Shaping a nanobody against the UPF0235 protein KKG35_11820

An arginine reaches out from a loop of the bacterial UPF0235 protein KKG35_11820, the target here, and meets aromatic side chains on a nanobody's framework. Nearby, two target helices offer a mix of hydrophobic and polar groups. Every structure and binding outcome described is computed, and none comes from an assay.

Target sequence: MPYLSAGGDNAVLLEIYVQPKSSKNRVCGIHNRMLKIAITAPPVDGKANSQITAFLAKLFRVPKSAVTLVSGLQGRTKKVSVSGINLEQARAVLSTIL

Starting nanobody, numbered sequentially along the chain: QVQLVESGGGSVQPGGSLRLSCVVSGYTSDLAYAGWFRQVPGKGLEWVSGINVRRDIAYYADSVKGRFTISQDNAKNTVYLQMNSLKPEDTAMYYCAALLVDERTGEIYDYWGKGTQVTVSS

Backbone model:
């Protein structure tokens, strides 16, 4: 999983590609070795980032505060930290939706 | 309506074994992931094990690898956790959890059981 790596002792890093203005929030598969996520929000900063944070928190069953955008605040390519989970747990969840 | 019902908890001595079951009922054709979490009172939830239902691939927390085995019987919509070589630190309320993925929309739904108690003490 090229888009998934360790982010420390109890965290993972995700590299994601965001498709805005979609009909639904969902995982769309892999794009250029990134996890492609569709969101309904327009590509206006803050709104898209907030939806991505909430979506990932739900997916991994962590608090929204555990999901932090590390880079790509203004772009479609984003790096995200998810704390409170490890690689094995993240692989278990992501393997079911890809 | 989707429901998850755990069973198989109980009391055992250290070194003993238990088998937990989680029966998933309702609209289960979209079941993608099933897993087990545990909680000691006053502490947070700990992920124990998960299974990719469609590919039959199992995943484990380091603390249970080699002792616990997750498996499934798709004909019965049931997920199992075989717990061997139990230790006092395995004492917790064990919860079954599931993710369903709607094939038409890609939407993800999560469900939880009510839990079953496992107690390991002499």
């Amino acid at each position: 999983m090229p888009y998934l790596s360790a982010g420390g002792d109890n965290a993972v890093l995700l590299e994601i590609y965001v498709q805005p203005k979609s009909s639904k929030n969902r995982v769309c598969g892999i794009h250029n070795r990134m996890l492609k996520i569709a969101i309904t929000a327009p590509p206006v900063d803050g709104k898209a980032n907030s939806q991505i944070t909430a979506f990932l928190a739900k997916l991994f069953r962590v608090p929204k505060s555990a999901v932090t955008l590390v880079s790509g605040l203004q772009g479609r390519t984003k790096k995200v930290s998810v704390s409170g989970i490890n690689l094995e747990q993240a692989r278990a969840v992501l393997s079911t939706i890809l | 309506q989707v429901q998850l019902v755990e069973s198989g908890g109980g009391s055992v001595q250290p070194g003993g074994s238990l088998r937990l079951s989680c029966v998933v009922s309702g609209y289960t054709s979209d079941l993608a992931y099933a897993g087990w979490f545990r909680q000691v009172p006053g502490k947070g939830l700990e992920w124990v094990s998960g299974i990719n239902v469609r590919r039959d691939i199992a995943y484990y927390a380091d603390s249970v690898k080699g002792r616990f085995t997750i498996s499934q019987d798709n004909a019965k919509n049931t997920v199992y956790l075989q717990m061997n070589s139990l230790k006092p630190e395995d004492t917790a309320m064990y919860y079954c959890a599931a993710l369903l993925v709607d094939e038409r929309t890609g939407e993800i739904y999560d469900y939880w059981g009510k839990g079953t108690q496992v107690t390991v003490s002499s």

At the start, the binder's Phe37, Leu99 and Trp112 gather around that arginine, Arg61. Its Tyr33, Trp47, Asn52 and Tyr59 follow the target's C-terminal helix from Glu88 to Thr96. This design is the first running best, and each mutant is made from whichever design then holds that place.

Following A98R + L99G + Y111F, how does the binder compare with the running best? It is predicted to bind far worse. All three original CDR3 residues meet target Arg61: Ala98 through a backbone hydrogen bond, Leu99 by packing and Tyr111 only lightly. The mutant cannot be placed reliably, perhaps because its new arginine repels the target's while glycine removes packing surface.

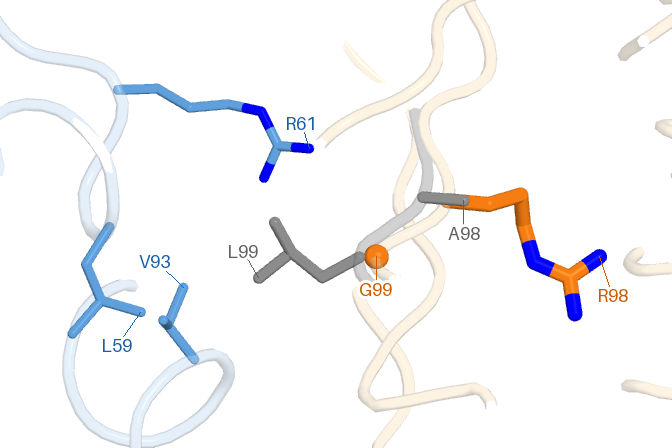
L99G and A98R near Leu59, Arg61 and Val93, with old side chains gray, new ones orange and target residues blue. Each close-up shows one of several predicted models, with close polar atoms joined by dashes; only those that persist from model to model count as bonds in the text.

Does the Y33L + I51L mutant lose or gain affinity? It gains greatly in predicted affinity and becomes the running best. In CDR1, Leu33 keeps the tyrosine's contacts with target Ala92 and Thr96 and adds Val93, suggesting that leucine fits this largely nonpolar patch more snugly. Position 51 in CDR2 has no lasting contact either way, though this mutant cannot separate the two swaps.

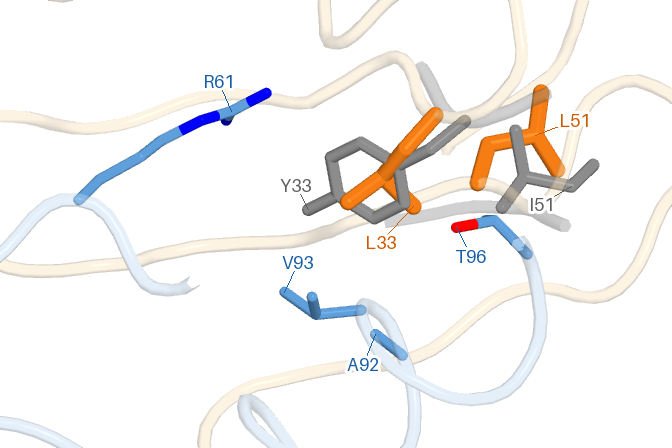
Y33L and I51L with target Arg61, Ala92, Val93 and Thr96.

What does Y59N + A97D + L99P do to affinity? It lowers predicted affinity sharply, leaving no dependable binding arrangement. Beforehand, Tyr59 in CDR2 lies across target Glu88, Arg91 and Ala92, while the binder's Leu99 presses on Arg61 and Ala97 grazes it. Asparagine offers less surface than the ring, and proline may distort the base of CDR3.

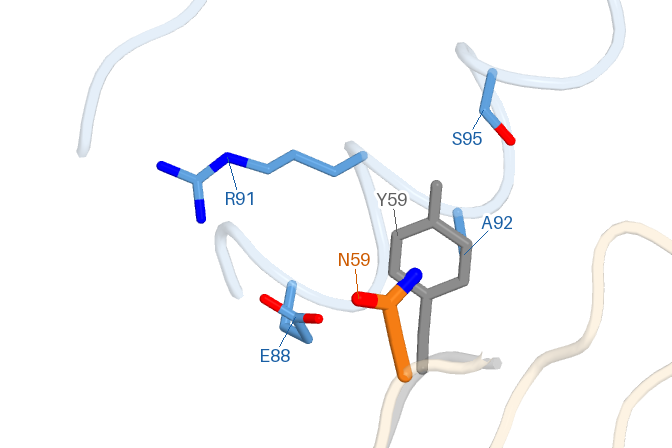
Y59N beside target Glu88, Arg91, Ala92 and Ser95.

Is complex formation favoured or disfavoured by L33Y + D110N? It is strongly disfavoured in the prediction, and no clear complex emerges. The swaps remove the leucine that reaches target Val93 and the CDR3 aspartate that forms a salt bridge with target Arg61. Either loss could matter.

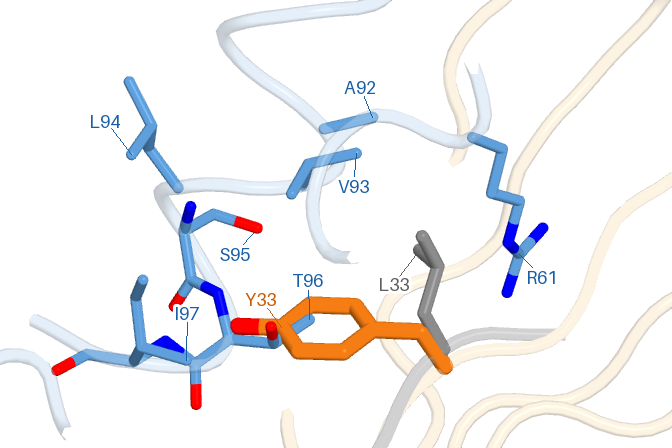
L33Y with target Arg61 and the stretch from Ala92 to Ile97.

With A34I + D110N, how does binding compare with the running best? It is predicted to be better, and both swaps carry forward. Asn110 gives up the salt bridge but stays against target Arg61 and hydrogen bonds to the backbone of Lys58. Position 34 in CDR1 makes no steady contact, so any effect is presumably indirect. The binder's Arg55 gains a hydrogen bond to the target's Leu98 backbone, while Leu99 eases away from Arg61. With Asn110 tolerated here, Tyr33 looks the likelier problem in the previous mutant.

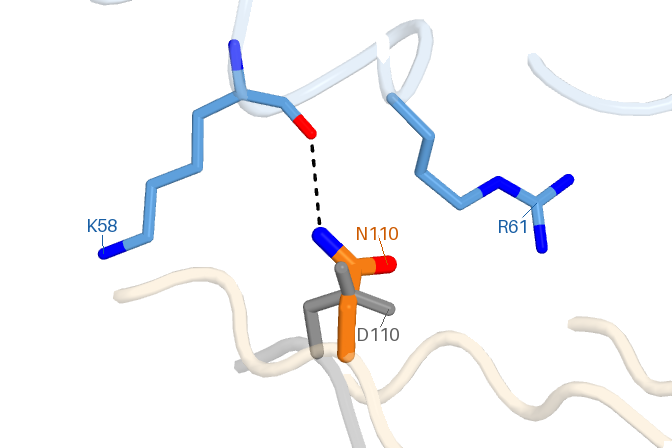
D110N beside target Lys58 and Arg61.

Is affinity lost or gained with Y59L + R104Y + N110S? Much of the predicted affinity is lost, and the binder's placement becomes uncertain. Leucine cannot reproduce Tyr59's hydrogen bond to target Ser95, and serine may be too short for Asn110's link to target Lys58. Arg104 in CDR3 has no regular partner to lose.

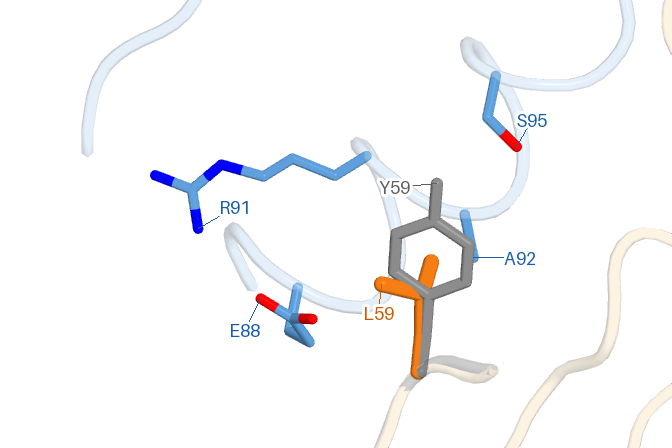
Y59L facing target Glu88, Arg91, Ala92 and Ser95.

What happens to affinity with G106H + I108E? It falls steeply in the prediction, with no trustworthy structure for the complex. In the running best's CDR3, Gly106 skims target Asn25, and Ile108 nestles against target Phe55, Lys58 and Leu59. Burying a carboxylate there is probably costly, even beside a lysine.

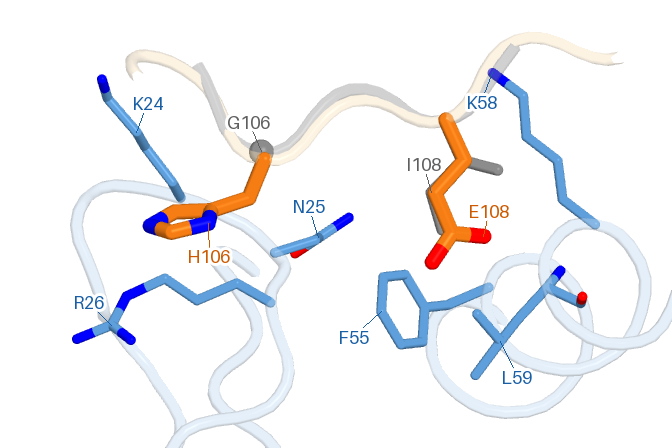
I108E and G106H among target Asn25, Phe55, Lys58 and Leu59.

Does L33I + Y59R + N110R favour or disfavour the complex? It is predicted to disfavour it heavily, and no convincing fit appears. Arginines replacing Tyr59 and Asn110 would face target Arg91 and Arg61 respectively, so repulsion is plausible. Isoleucine also changes the shape that position 33 presents to target Val93.

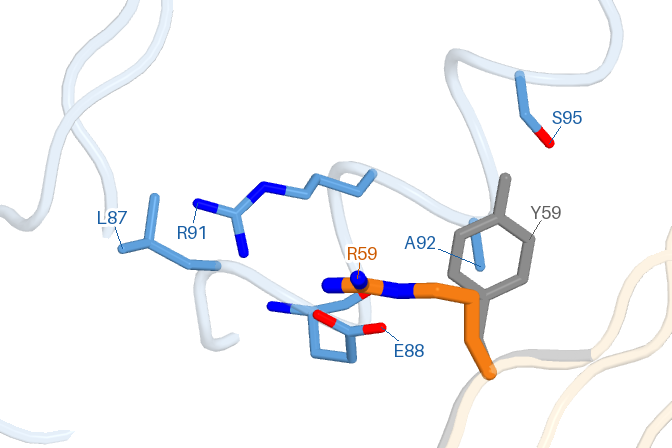
Y59R near target Glu88, Arg91, Ala92 and Ser95.

After N52D + R104E, how does the binder measure up? It is expected to bind comparably, so the running best stays. In CDR2, Asn52's hydrogen bonds to target Ser95 give way to Asp52 resting on Thr96, while position 104 remains unengaged. The binder's Thr105 picks up target Lys24, but its Ala32, Arg55 and Tyr59 lose their contacts with Thr96, Leu98 and Arg91 respectively. The changes seem to balance.

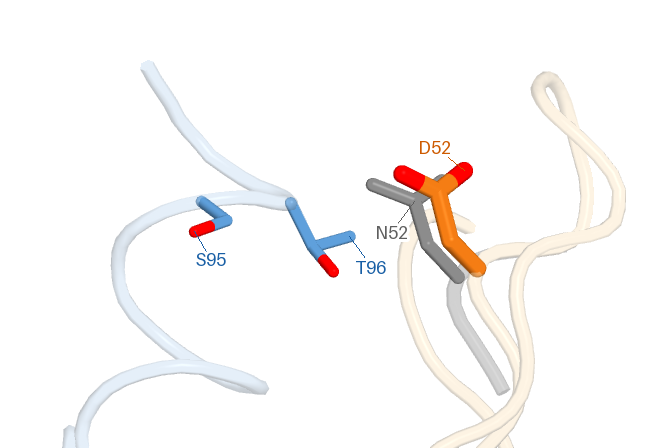
N52D beside target Ser95 and Thr96.

Does N52L + R55K + Y59E gain or lose affinity? It loses a great deal of predicted affinity and settles into no reliable position. The original CDR2 residues all hydrogen bond to the target, Asn52 and Tyr59 with Ser95 and Arg55 with the Leu98 backbone. Leucine's side chain cannot do this, and glutamate may be repelled by target Glu88.

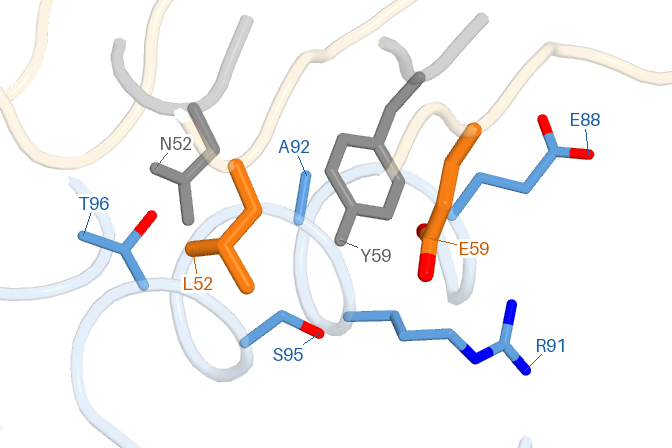
Y59E and N52L along target Glu88, Arg91, Ser95 and Thr96.

What does L99S + R104K do to affinity? It lowers computed affinity greatly. Leu99 lightly touches target Leu59, Arg61, Val93 and Thr96, whereas Ser99 hydrogen bonds to Arg61, and the binder's Phe37 loses its hold on that arginine. Lys104 merely brushes target Lys24. The new hydrogen bond may be poor compensation for lost hydrophobic bulk.

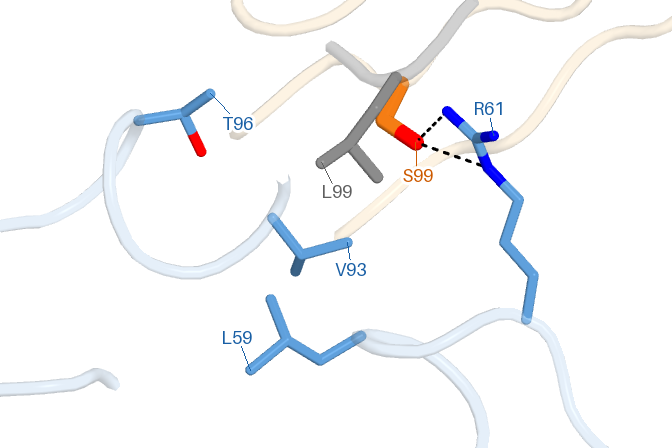
L99S amid target Leu59, Arg61, Val93 and Thr96.

Is the complex favoured or disfavoured by R55G + G106M? It is strongly disfavoured as modelled, with its geometry left unresolved. Glycine removes the Arg55 side chain that reaches toward the target's Leu98 backbone. Methionine adds bulk where Gly106 passes target Asn25, and may hinder the turn of CDR3.

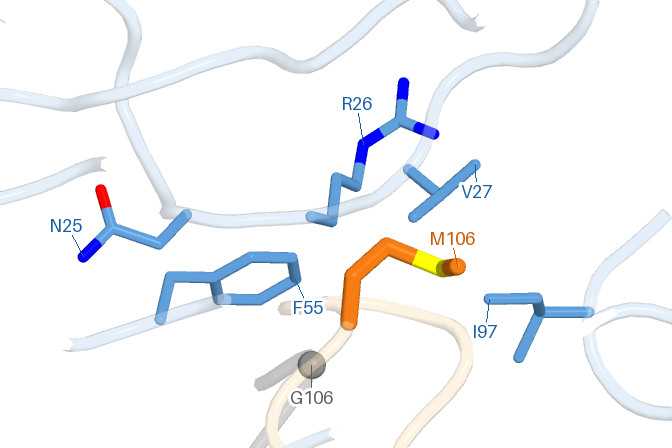
G106M near target Asn25, Arg26, Val27, Phe55 and Ile97.

Following L51I + N52D + R104E, how does binding compare with the running best? It is predicted to be better, and this becomes the running best. Asp52 again trades hydrogen bonds with target Ser95 for contact with Thr96, and Glu104 now hydrogen bonds through its backbone to target Lys24. The binder's Arg55 adds a bond to the Ser95 backbone and Leu99 settles on target Val93, though Tyr59 loses its Ser95 bond and Ala32 leaves Thr96. Only the restored Ile51 distinguishes this from N52D + R104E, so it appears to help indirectly in this setting, perhaps by positioning CDR2.

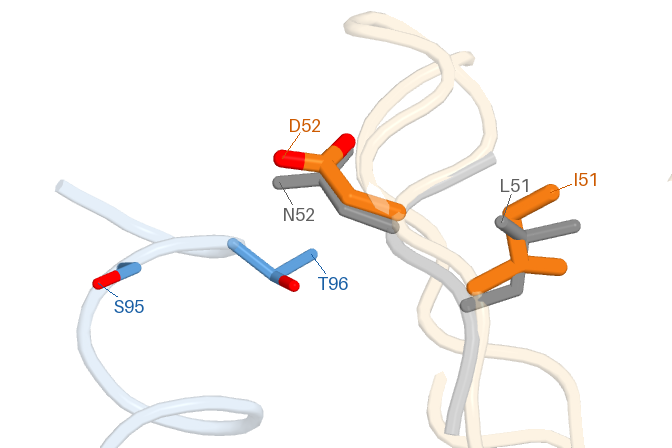
N52D and L51I with target Ser95 and Thr96.

Does the Y59G + G106S + I108V mutant lose or gain affinity? It suffers a large predicted loss, and its docking is unclear. Glycine strips away the ring covering target Arg91 and Ala92, and valine shortens the side chain against target Phe55, Lys58 and Leu59. Ser106 may also restrict the loop near target Asn25 and Arg26.

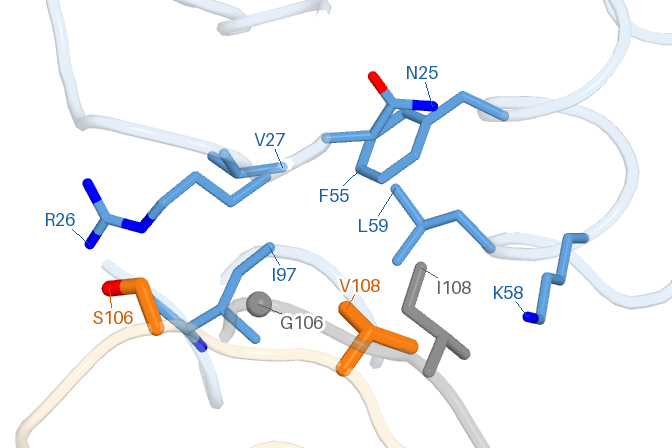
I108V and G106S near target Asn25, Arg26, Phe55, Lys58 and Leu59.

What is the effect of R54K + Y59I on affinity? Predicted affinity drops markedly, and the binder shifts. Ile59 meets target Glu88 and Ala92 instead of Arg91 and Ala92, and Lys54 lacks the arginine's faint contacts with target Thr96 and Leu98. The binder's Lys65 gains a salt bridge to Glu88 and Ala32 reaches Thr96, but Leu33 slips off Ala92 and Thr96, and Trp47 off Glu88. Tyrosine may therefore help keep the binder aligned along this helix.

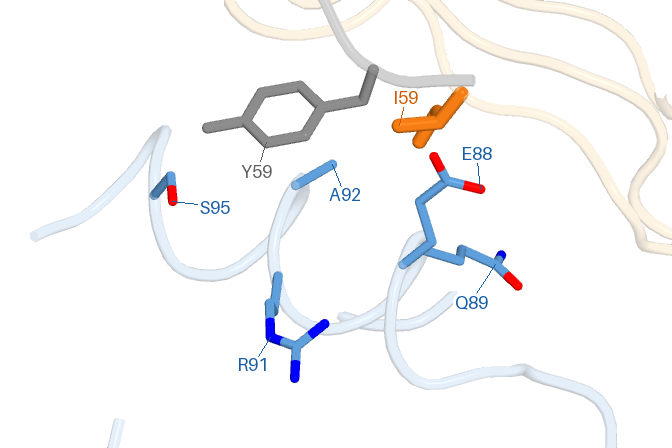
Y59I beside target Glu88, Gln89, Arg91 and Ala92.

Is complex formation helped or hindered by L33Y + Y59W + I108E? It is predicted to be severely hindered, with no credible placement. Larger rings replace Leu33 and Tyr59, which both lean on target Ala92, and a charge replaces Ile108 beside target Phe55 and Leu59. Crowding and charge burial could both contribute.

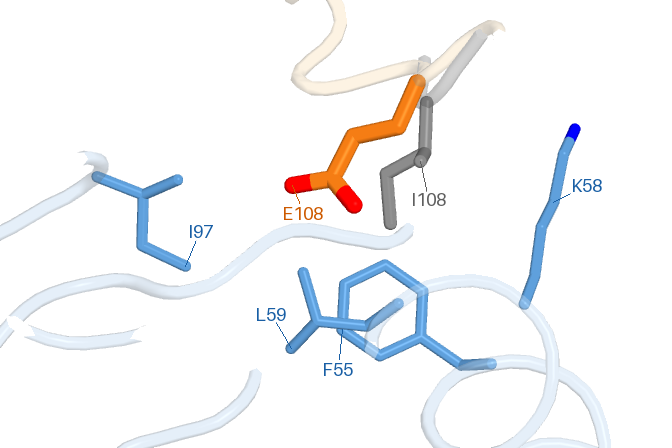
I108E with target Phe55, Lys58, Leu59 and Ile97.

With R55L + T105F, how does the binder fare against the running best? It is expected to bind far worse and finds no well-defined orientation. Leucine cannot replace Arg55's hydrogen bonds to the target backbone at Ser95 and Leu98. Thr105 in CDR3 only grazes target Lys24 and Asn25, a polar spot that may offer phenylalanine little.

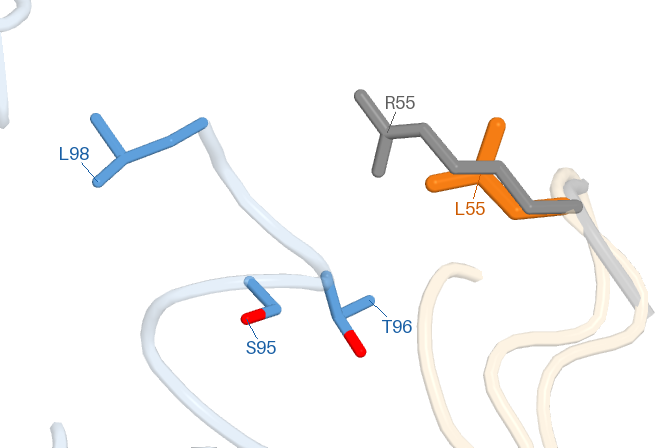
R55L near target Ser95, Thr96 and Leu98.

Is affinity gained or lost with L33A + R55H + A98V? The predicted loss is large, and the binder sits differently on the target. Position 33 leaves target Ala92, Val93 and Thr96 to brush Leu69 and Val70. His55 meets target Ala66 and hydrogen bonds to Ser83, while Val98 lacks the alanine's slight contact with Arg61. Losing Leu33 and Arg55 together probably releases the C-terminal helix.

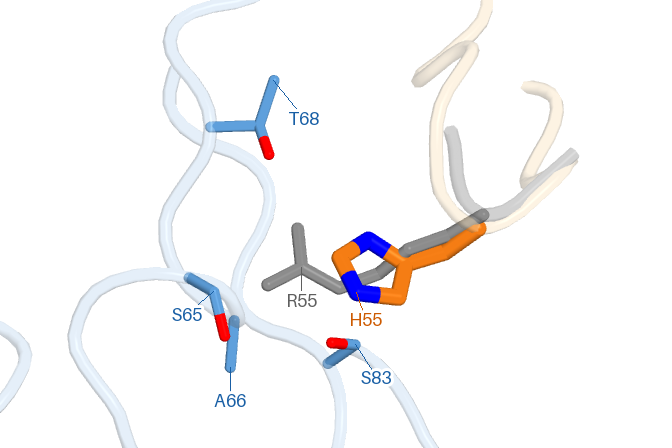
R55H with target Ser65, Ala66, Thr68 and Ser83.

What does L33I + Y59T + I108V do to affinity? It lowers modelled affinity drastically, leaving the binding mode in doubt. Threonine offers target Arg91 and Ala92 less surface than tyrosine, Ile33 branches differently beside target Val93, and Val108 has less reach toward target Phe55. The contacts cannot say which matters most.

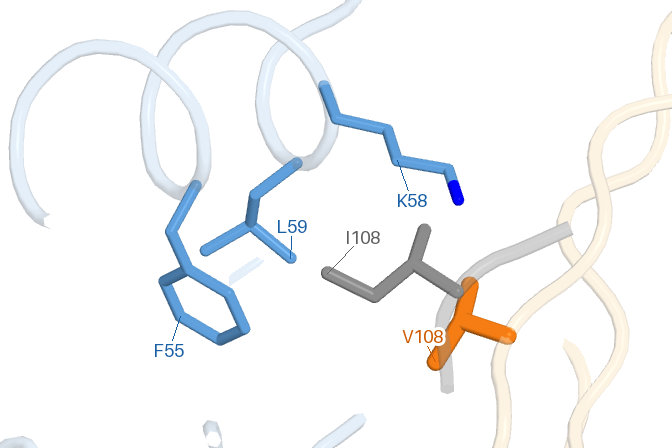
I108V beside target Phe55, Lys58 and Leu59.

The best design overall is the one produced by L51I + N52D + R104E. It differs from the start by Y33L + A34I + N52D + R104E + D110N and is predicted to bind far better, with a confidently modelled interface.

Final sequence: QVQLVESGGGSVQPGGSLRLSCVVSGYTSDLALIGWFRQVPGKGLEWVSGIDVRRDIAYYADSVKGRFTISQDNAKNTVYLQMNSLKPEDTAMYYCAALLVDEETGEIYNYWGKGTQVTVSS

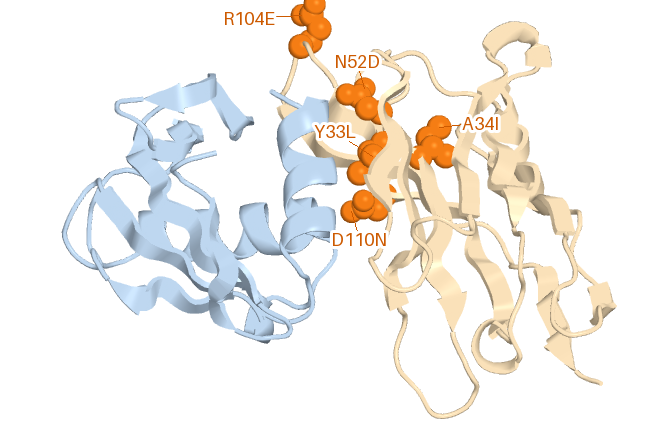
The whole final complex, with the target pale blue, the binder pale orange and side chains that differ from the start as orange spheres.

Along the target's C-terminal helix, the predictions favour a binder with leucine at 33 against Ala92, Val93 and Thr96, tyrosine at 59 across Arg91 and Ala92, and arginine at 55 donating hydrogen bonds to the backbone at the helix end. The binder's Trp47, Leu99 and Val101 add hydrophobic packing there. At the other helix and its loop, they favour isoleucine at 108 against target Phe55 and Leu59, with Asn110 bonding to the Lys58 backbone, Glu107 pairing with that lysine's charge and Phe37 resting on Arg61. Asn110 is favoured together with Ile34, and Asp52 and Glu104 together with Ile51.

The predictions lean against replacing Tyr59 or Arg55, reshaping Leu33, shrinking Leu99 or Ile108, putting a charge at 108, enlarging Gly106, or bringing arginines up to the target's Arg61 and Arg91. These warnings come from combined swaps, so the share of each remains an inference.